# Reading mutations in a nanobody against a Cryobacterium DUF3558 protein

The target is a DUF3558 domain-containing protein from Cryobacterium: MHIRHGSLIAGALVLCLTGCATAQTDAGGPATSIPPATPTSSPATPAASATCDTVLADAEYASLATDGMDLAADTSALGSAMQAMIDAGGLACVWEKSEGDVRVWFAQVDLDAPGWDAKRAELLAAGYTEGDAPFTGTLTAPKDYDPNYTPALYHRDGVLYFASYPEFLGSVLALQ

The starting binder is a nanobody (VHH): EVQLVESGGGLVQAGGSLRLSCVASGIISSNSRMAWYRQPPGNERDWVATIFLSLTFYADSVKGRFTVSRDNAKNTLYLQMNSLEPEDTATYYCWDAGTDIWGQGTLVTVSS

Predicted complex (target, then binder):
């Protein structure tokens, strides 16, 4: 029953193994991971529990499968904005088509409102532009960021999201 | 030289339908992301729909009414617009992300 705690930072933590004094698991499966319903007005910490298999709506995984887009084992960032999110402990996902060399990049990381204010100012100073698509407040990279992709970032409910093109943010389950 | 040419615009009554076409006169990658935008009179250009492989995306204002598709053999991008409303009146442009080329636009006028 090794959930994919796989990426284990081993010493995580002790997680009170049995601790929580409430063992479980078989029936509830991952009920042991207690997202500490932190008393923020933001949602609970979804980035900590999110995985590349859970961040998109089900229809989007079906579309990726139809296109032959598989999750890549090795995740190289698309530029410095994505790399910064990975360095801050965020989740990174790359889906790639085995023929045609086509990829979709995604990342998310917890970022509170003051952190977002600072990051937004940094991105605007770097030439990102704020627009309304797919969501109001989406920041889109300048056109010279990458010859094939124009990434976008969007912040909502304590989480910063990155996608290799703005419309892909609409595939994110938490943003639907 | 690559050009994108839209067609299919015109005057239509509210509740009606139109299908726009965008034909590329040159090489466009079948893996390229392509999109429709529209510019209402006196307003900024707004995103409408995008297609990338089998992935399709729509602005909230058109979801359920518009469908984007492409025919790679004909080098053509389509926008099927149903249940048209006066607020859909705009010049519609197609765009290819791989070349960053825009078409000249086709005017759609929806009258009540």

The site includes the target's helical stretch around Ser63 and Asp67, its Val102 and Lys143, and its patch of Tyr165, Glu167 and Phe168. The binder meets these largely through CDR2. Numbering runs sequentially along each chain, without an antibody scheme.

All structures and binding effects here are computed, not measured. Each variant is compared with the parent sequence, the best design so far.

## p.Leu53Ala

Problem: The binder's Leu53, in CDR2, rests against target Asp67. Suppose p.Leu53Ala were present. Would the nanobody become a poorer binder?

Solution: Yes, a far poorer one is predicted, with no reliable docking. Alanine probably leaves too little side chain for packing.

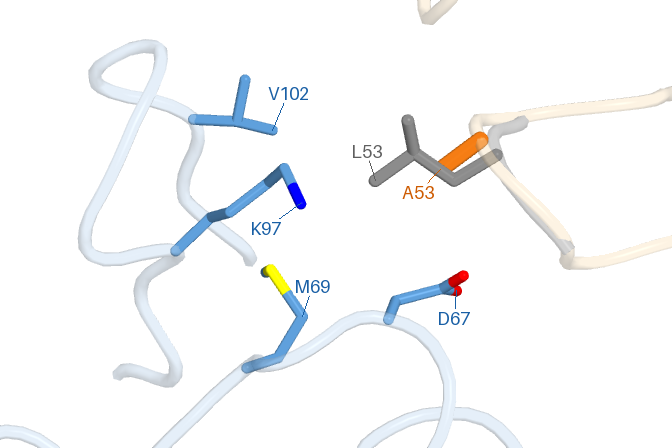
The p.Leu53Ala site, with the old side chain gray, the new one orange, and target Asp67, Met69, Lys97 and Val102 blue. Throughout, dashed lines are the polar contacts of just the one model drawn; only those that persist from model to model count as bonds in the text.

## p.Gly98Gln

Problem: Gly98, in CDR3, has no lasting target contact. Would p.Gly98Gln be a step backward?

Solution: No, a predicted step forward, and it joins the parent sequence. Gln98 makes no consistent contact either, so the contacts do not explain the gain.

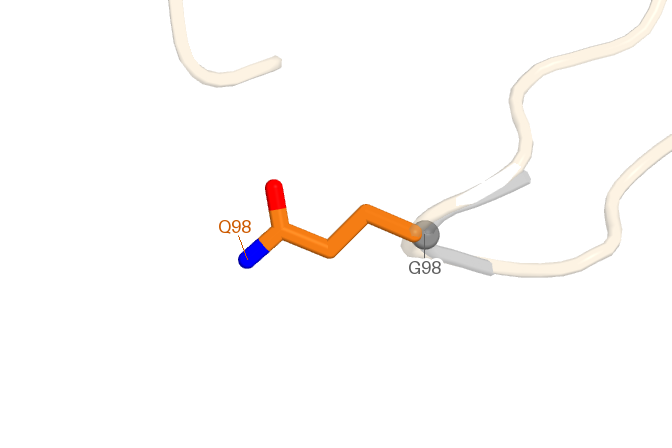
The p.Gly98Gln site, with no target residue near enough to draw.

## p.Leu55Ile

Problem: Leu55, in CDR2, lies against target Ser63. How does p.Leu55Ile change binding?

Solution: It sharply erodes predicted binding, and no convincing complex forms. The two residues are equally large and hydrophobic, so branching next to the backbone may be the difficulty.

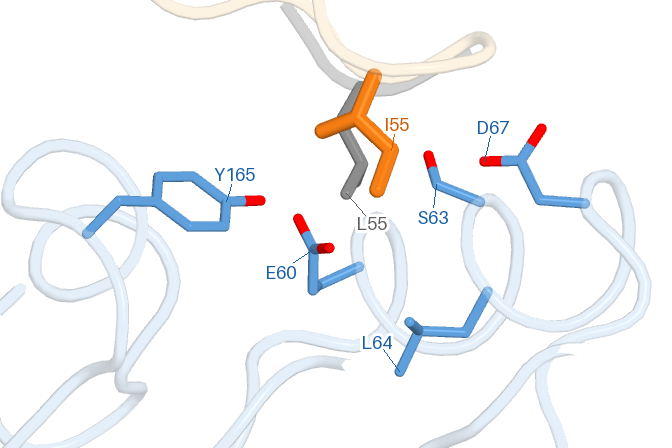
The p.Leu55Ile site beside target Glu60, Ser63 and Leu64.

## p.Leu55Tyr

Problem: Suppose p.Leu55Tyr replaced that same leucine against target Ser63. Would this make a poorer binder?

Solution: Yes, a much poorer one in the model, with its placement uncertain. A rigid aromatic ring may be too bulky beside the target helix.

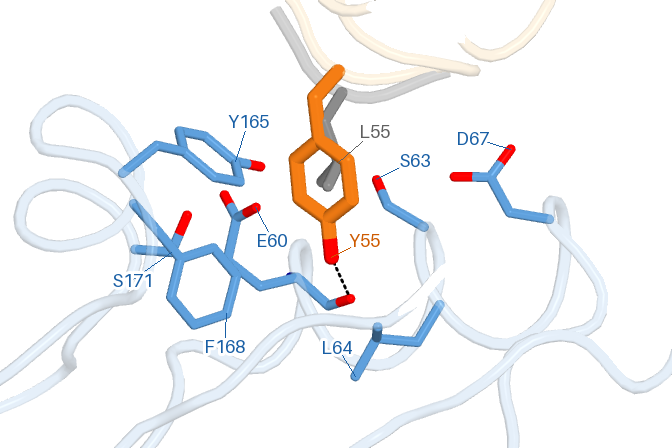
The p.Leu55Tyr site with target Ser63, Leu64 and Phe168.

## p.Arg33Lys + p.Asp100Tyr

Problem: Arg33, in CDR1, touches target Tyr165 and forms a salt bridge with target Glu167. Asp100, in CDR3, pairs with target Lys143. Would p.Arg33Lys + p.Asp100Tyr be a step backward?

Solution: Yes, predicted binding worsens greatly, leaving no dependable contacts to read. Lysine shortens one charged side chain and tyrosine removes the other charge, so either salt bridge could suffer.

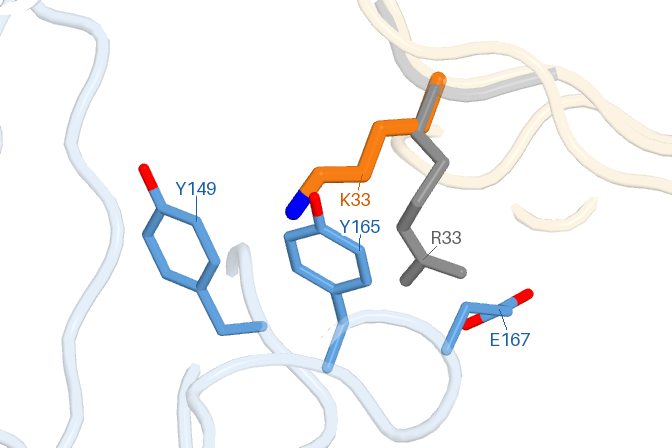
The p.Arg33Lys site near target Tyr149, Tyr165 and Glu167.

## p.Phe52Tyr

Problem: Phe52, in CDR2, nestles against target Val102 and Tyr165. Explain briefly how p.Phe52Tyr changes binding.

Solution: It severely erodes computed binding, and the nanobody finds no clear position. The added hydroxyl may lack room or a hydrogen-bond partner in this largely nonpolar spot.

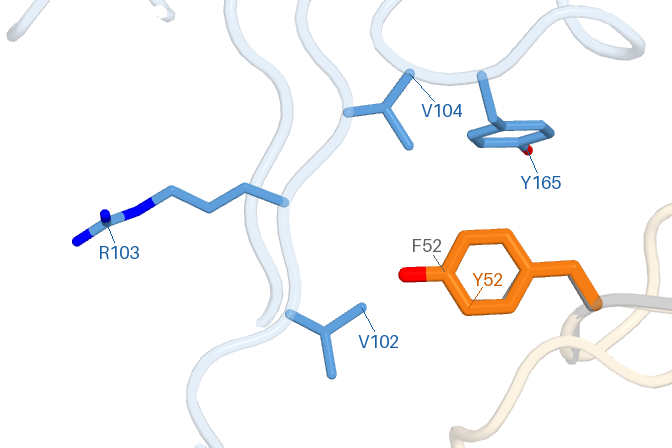
The p.Phe52Tyr site among target Val102, Arg103, Val104 and Tyr165.

## p.Phe52Gly + p.Leu53Pro

Problem: The binder's Phe52 touches target Val102 and Tyr165, and its Leu53 touches target Asp67. Would p.Phe52Gly + p.Leu53Pro make it a poorer binder?

Solution: Yes, far poorer by prediction, with no settled arrangement. Glycine removes the ring and proline constrains the backbone, and either could disrupt the loop's fit.

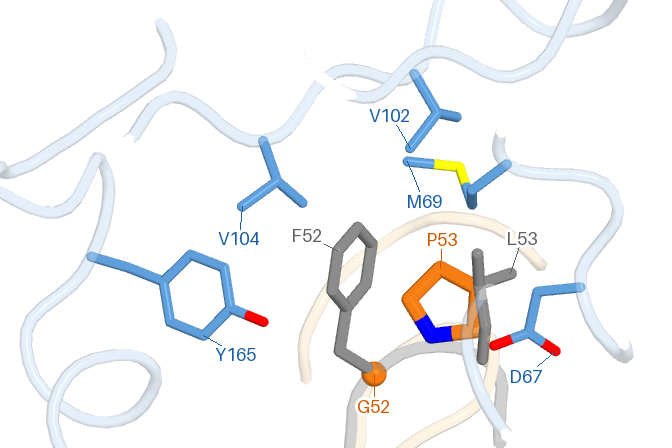
The p.Phe52Gly + p.Leu53Pro sites with target Asp67, Val102 and Tyr165.

## p.Ser54Thr + p.Asp100Glu

Problem: Ser54, in CDR2, hydrogen-bonds to the target's Asp67 and Ser63 backbone. Binder Asp100 pairs with target Lys143. Would p.Ser54Thr + p.Asp100Glu be a step backward?

Solution: No, a computed step forward, and both mutations are kept. Thr54 retains the hydrogen bonds and adds packing against target Asp67, while Glu100 only grazes target Lys143. Framework Trp47 gains contact with target Pro134. Threonine's extra methyl may tighten the fit, but neither mutation is tested alone.

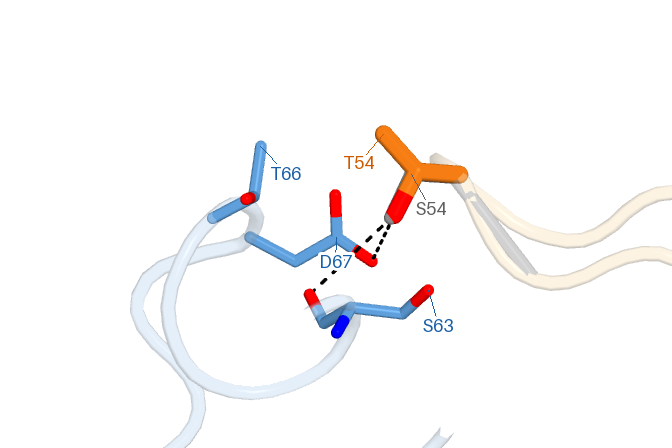
The p.Ser54Thr site beside target Ser63, Thr66 and Asp67.

## p.Phe57Asn

Problem: Phe57, in CDR2, lies across target Tyr165, Glu167 and Phe168. How does p.Phe57Asn change binding?

Solution: It greatly boosts predicted binding and enters the parent sequence. Asn57 still touches target Glu167, and hydrogen-bonds to that residue's backbone and to target Ser171. Binder Phe52 now reaches target Val104, and binder Leu55 reaches target Phe168. The smaller amide seems to satisfy polar groups while letting its neighbors settle closer.

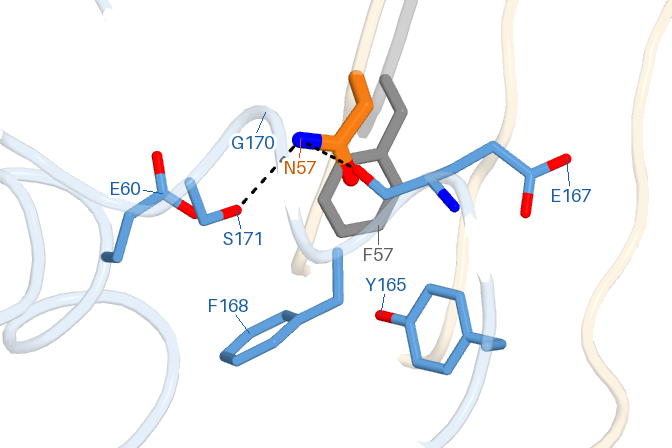
The p.Phe57Asn site with target Tyr165, Glu167, Phe168 and Ser171.

## p.Asn31Asp

Problem: Asn31, in CDR1, touches target Val102. Suppose p.Asn31Asp were present. Would the binder be poorer?

Solution: No, it is predicted to be about as good as before, and the parent sequence stays. Asp31 keeps the same contact, suggesting that this position tolerates a charge of similar shape.

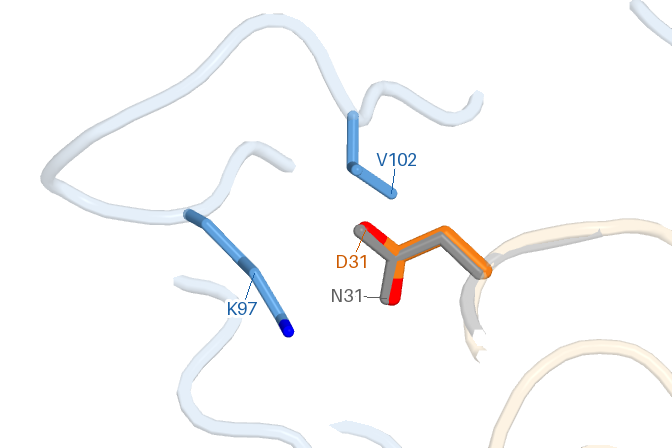
The p.Asn31Asp site near target Lys97 and Val102.

## p.Thr50Ala + p.Leu55Met

Problem: Thr50, in CDR2, touches and hydrogen-bonds to target Glu167. Binder Leu55 now contacts target Glu60, Ser63, Leu64 and Phe168. Would p.Thr50Ala + p.Leu55Met be a step backward?

Solution: Yes, modelled binding worsens. Ala50 still touches target Glu167 but loses the hydrogen bond, and Met55 keeps only target Leu64 and Phe168. Either loss could account for the decline.

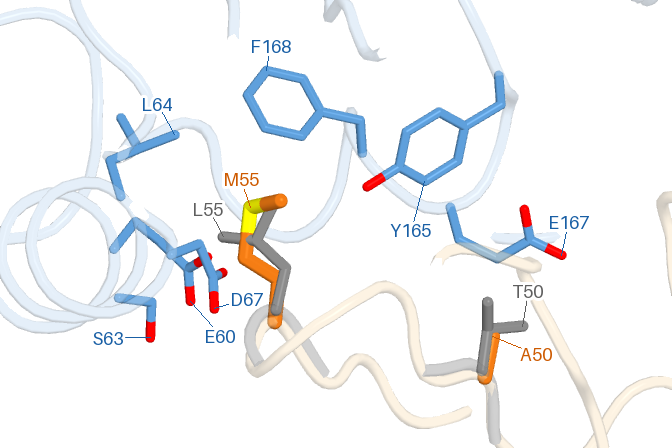
The p.Thr50Ala + p.Leu55Met sites with target Glu60, Ser63, Leu64, Glu167 and Phe168.

## p.Thr50Arg

Problem: Binder Thr50 hydrogen-bonds to target Glu167. Explain briefly how p.Thr50Arg changes binding.

Solution: It erodes predicted binding badly, and no trustworthy complex emerges. Although the charge complements glutamate, arginine probably crowds a spot that binder Arg33 already serves.

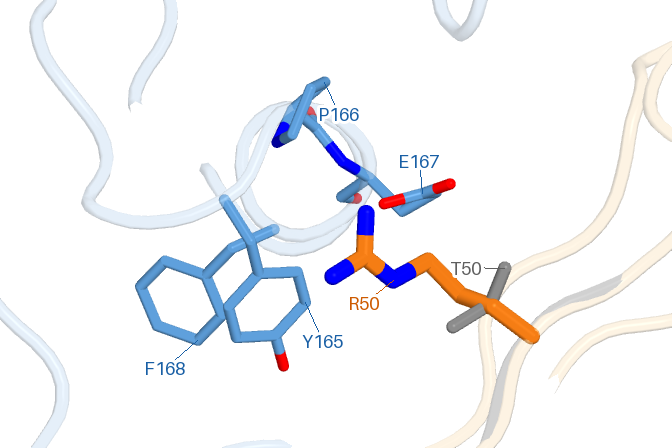
The p.Thr50Arg site beside target Tyr165, Pro166, Glu167 and Phe168.

## p.Leu53Glu

Problem: Binder Leu53 now rests on target Asp67 and Met69. Suppose p.Leu53Glu were present. Would the binder be poorer?

Solution: Yes, much poorer in the computation, with its position unresolved. Glutamate may be repelled by target Asp67 and, like alanine, probably cannot replace leucine's hydrophobic packing.

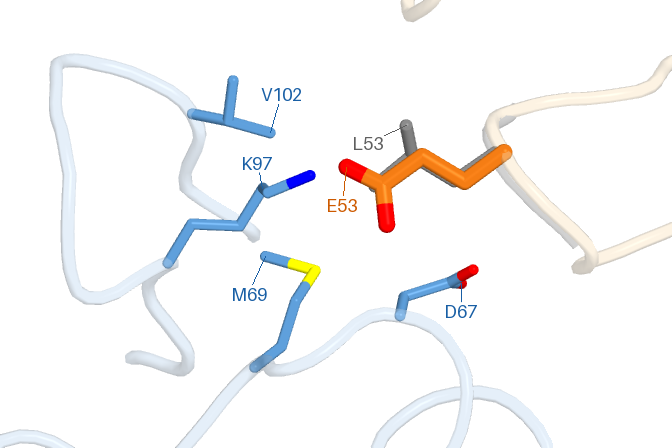
The p.Leu53Glu site with target Asp67, Met69 and Lys97.

## p.Thr54His + p.Leu55Glu

Problem: Binder Thr54 hydrogen-bonds to target Ser63 and Asp67, while binder Leu55 meets target Glu60, Ser63, Leu64 and Phe168. Would p.Thr54His + p.Leu55Glu be a step backward?

Solution: Yes, predicted binding falls steeply, without a credible docking. Histidine may disturb the hydrogen bonds, and glutamate would bring charge to a partly nonpolar patch near target Glu60. Their effects cannot be separated.

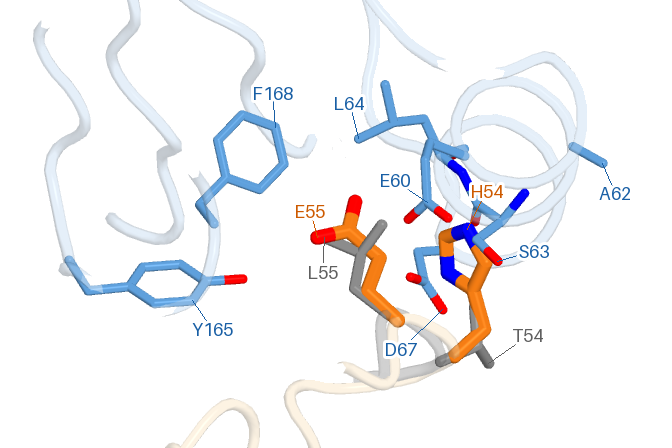
The p.Thr54His + p.Leu55Glu sites along target Glu60, Ser63, Leu64 and Asp67.

## p.Leu53Gly + p.Leu55Ile

Problem: Binder Leu53 covers target Asp67 and Met69, and binder Leu55 the patch around target Leu64. How does p.Leu53Gly + p.Leu55Ile change binding?

Solution: It strongly erodes computed binding, leaving the interface undefined. Isoleucine alone is harmful in an earlier parent sequence, and glycine probably removes further packing.

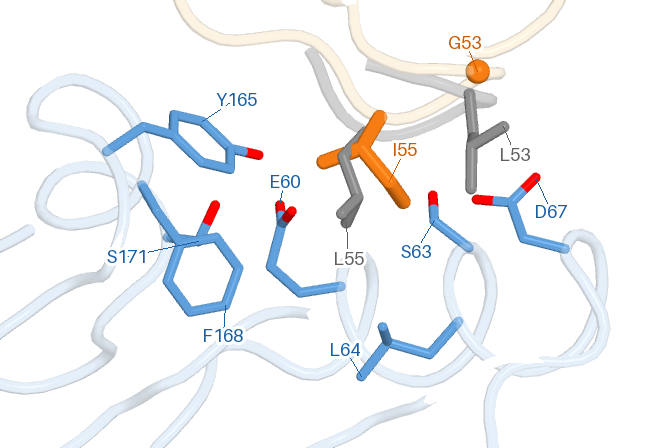
The p.Leu53Gly + p.Leu55Ile sites with target Ser63, Leu64, Asp67 and Phe168.

## p.Arg33Tyr

Problem: Binder Arg33 leans on target Tyr165 and pairs with target Glu167. Suppose p.Arg33Tyr were present. Would the binder be poorer?

Solution: Yes, a far poorer one is expected. Tyr33 still touches target Tyr165, but the salt bridge disappears, as does binder Thr50's hydrogen bond to target Glu167. That carboxylate is probably left short of polar partners.

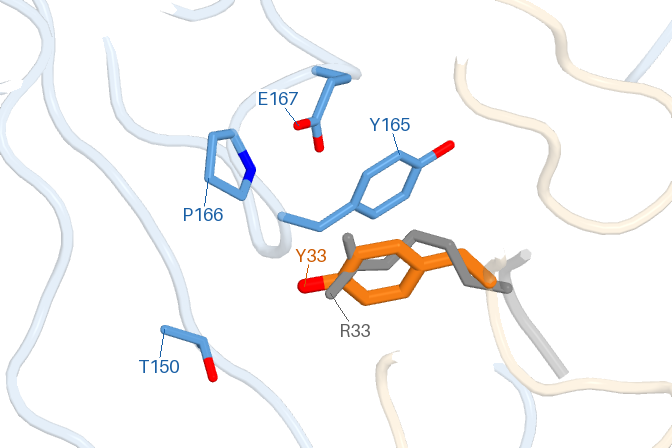
The p.Arg33Tyr site near target Thr150, Tyr165 and Glu167.

## The resulting design and what the target wants

The best design carries p.Ser54Thr + p.Phe57Asn + p.Gly98Gln + p.Asp100Glu and is predicted to bind far better than the start: EVQLVESGGGLVQAGGSLRLSCVASGIISSNSRMAWYRQPPGNERDWVATIFLTLTNYADSVKGRFTVSRDNAKNTLYLQMNSLEPEDTATYYCWDAQTEIWGQGTLVTVSS

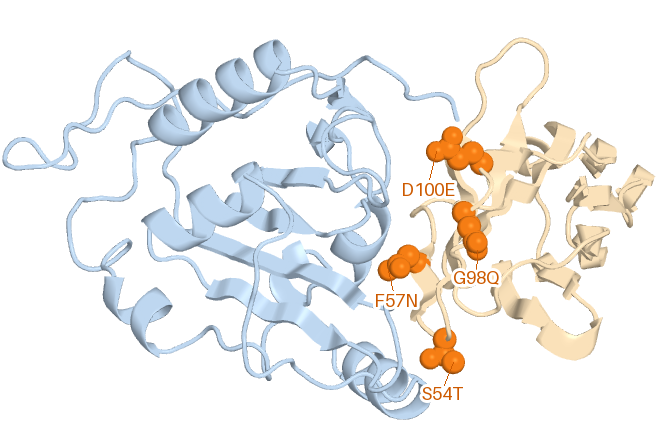
The whole final complex, with the target pale blue, the binder pale orange and the mutated side chains as orange spheres.

The predictions favor a closely fitted hydrophobic trio in CDR2: Phe52 against target Val102, Val104 and Tyr165, Leu53 against target Asp67 and Met69, and Leu55 against the patch around target Leu64 and Phe168.

Around these, they favor compact polar side chains: binder Thr54 for target Ser63 and Asp67, and binder Asn57, in place of an aromatic ring, for the target's Ser171 and Glu167 backbone. Target Glu167 appears to want both a salt bridge from binder Arg33 and a hydrogen bond from binder Thr50. In the final model, binder Glu100 also pairs with target Lys143, while binder Gln98 helps without an evident contact.

The predictions argue against shrinking or charging the hydrophobic trio, crowding binder position 50, or removing the charge at binder position 33. Even the conservative-looking p.Phe52Tyr and p.Leu55Ile fare badly, so hydrophobic character probably needs to come with the matching shape.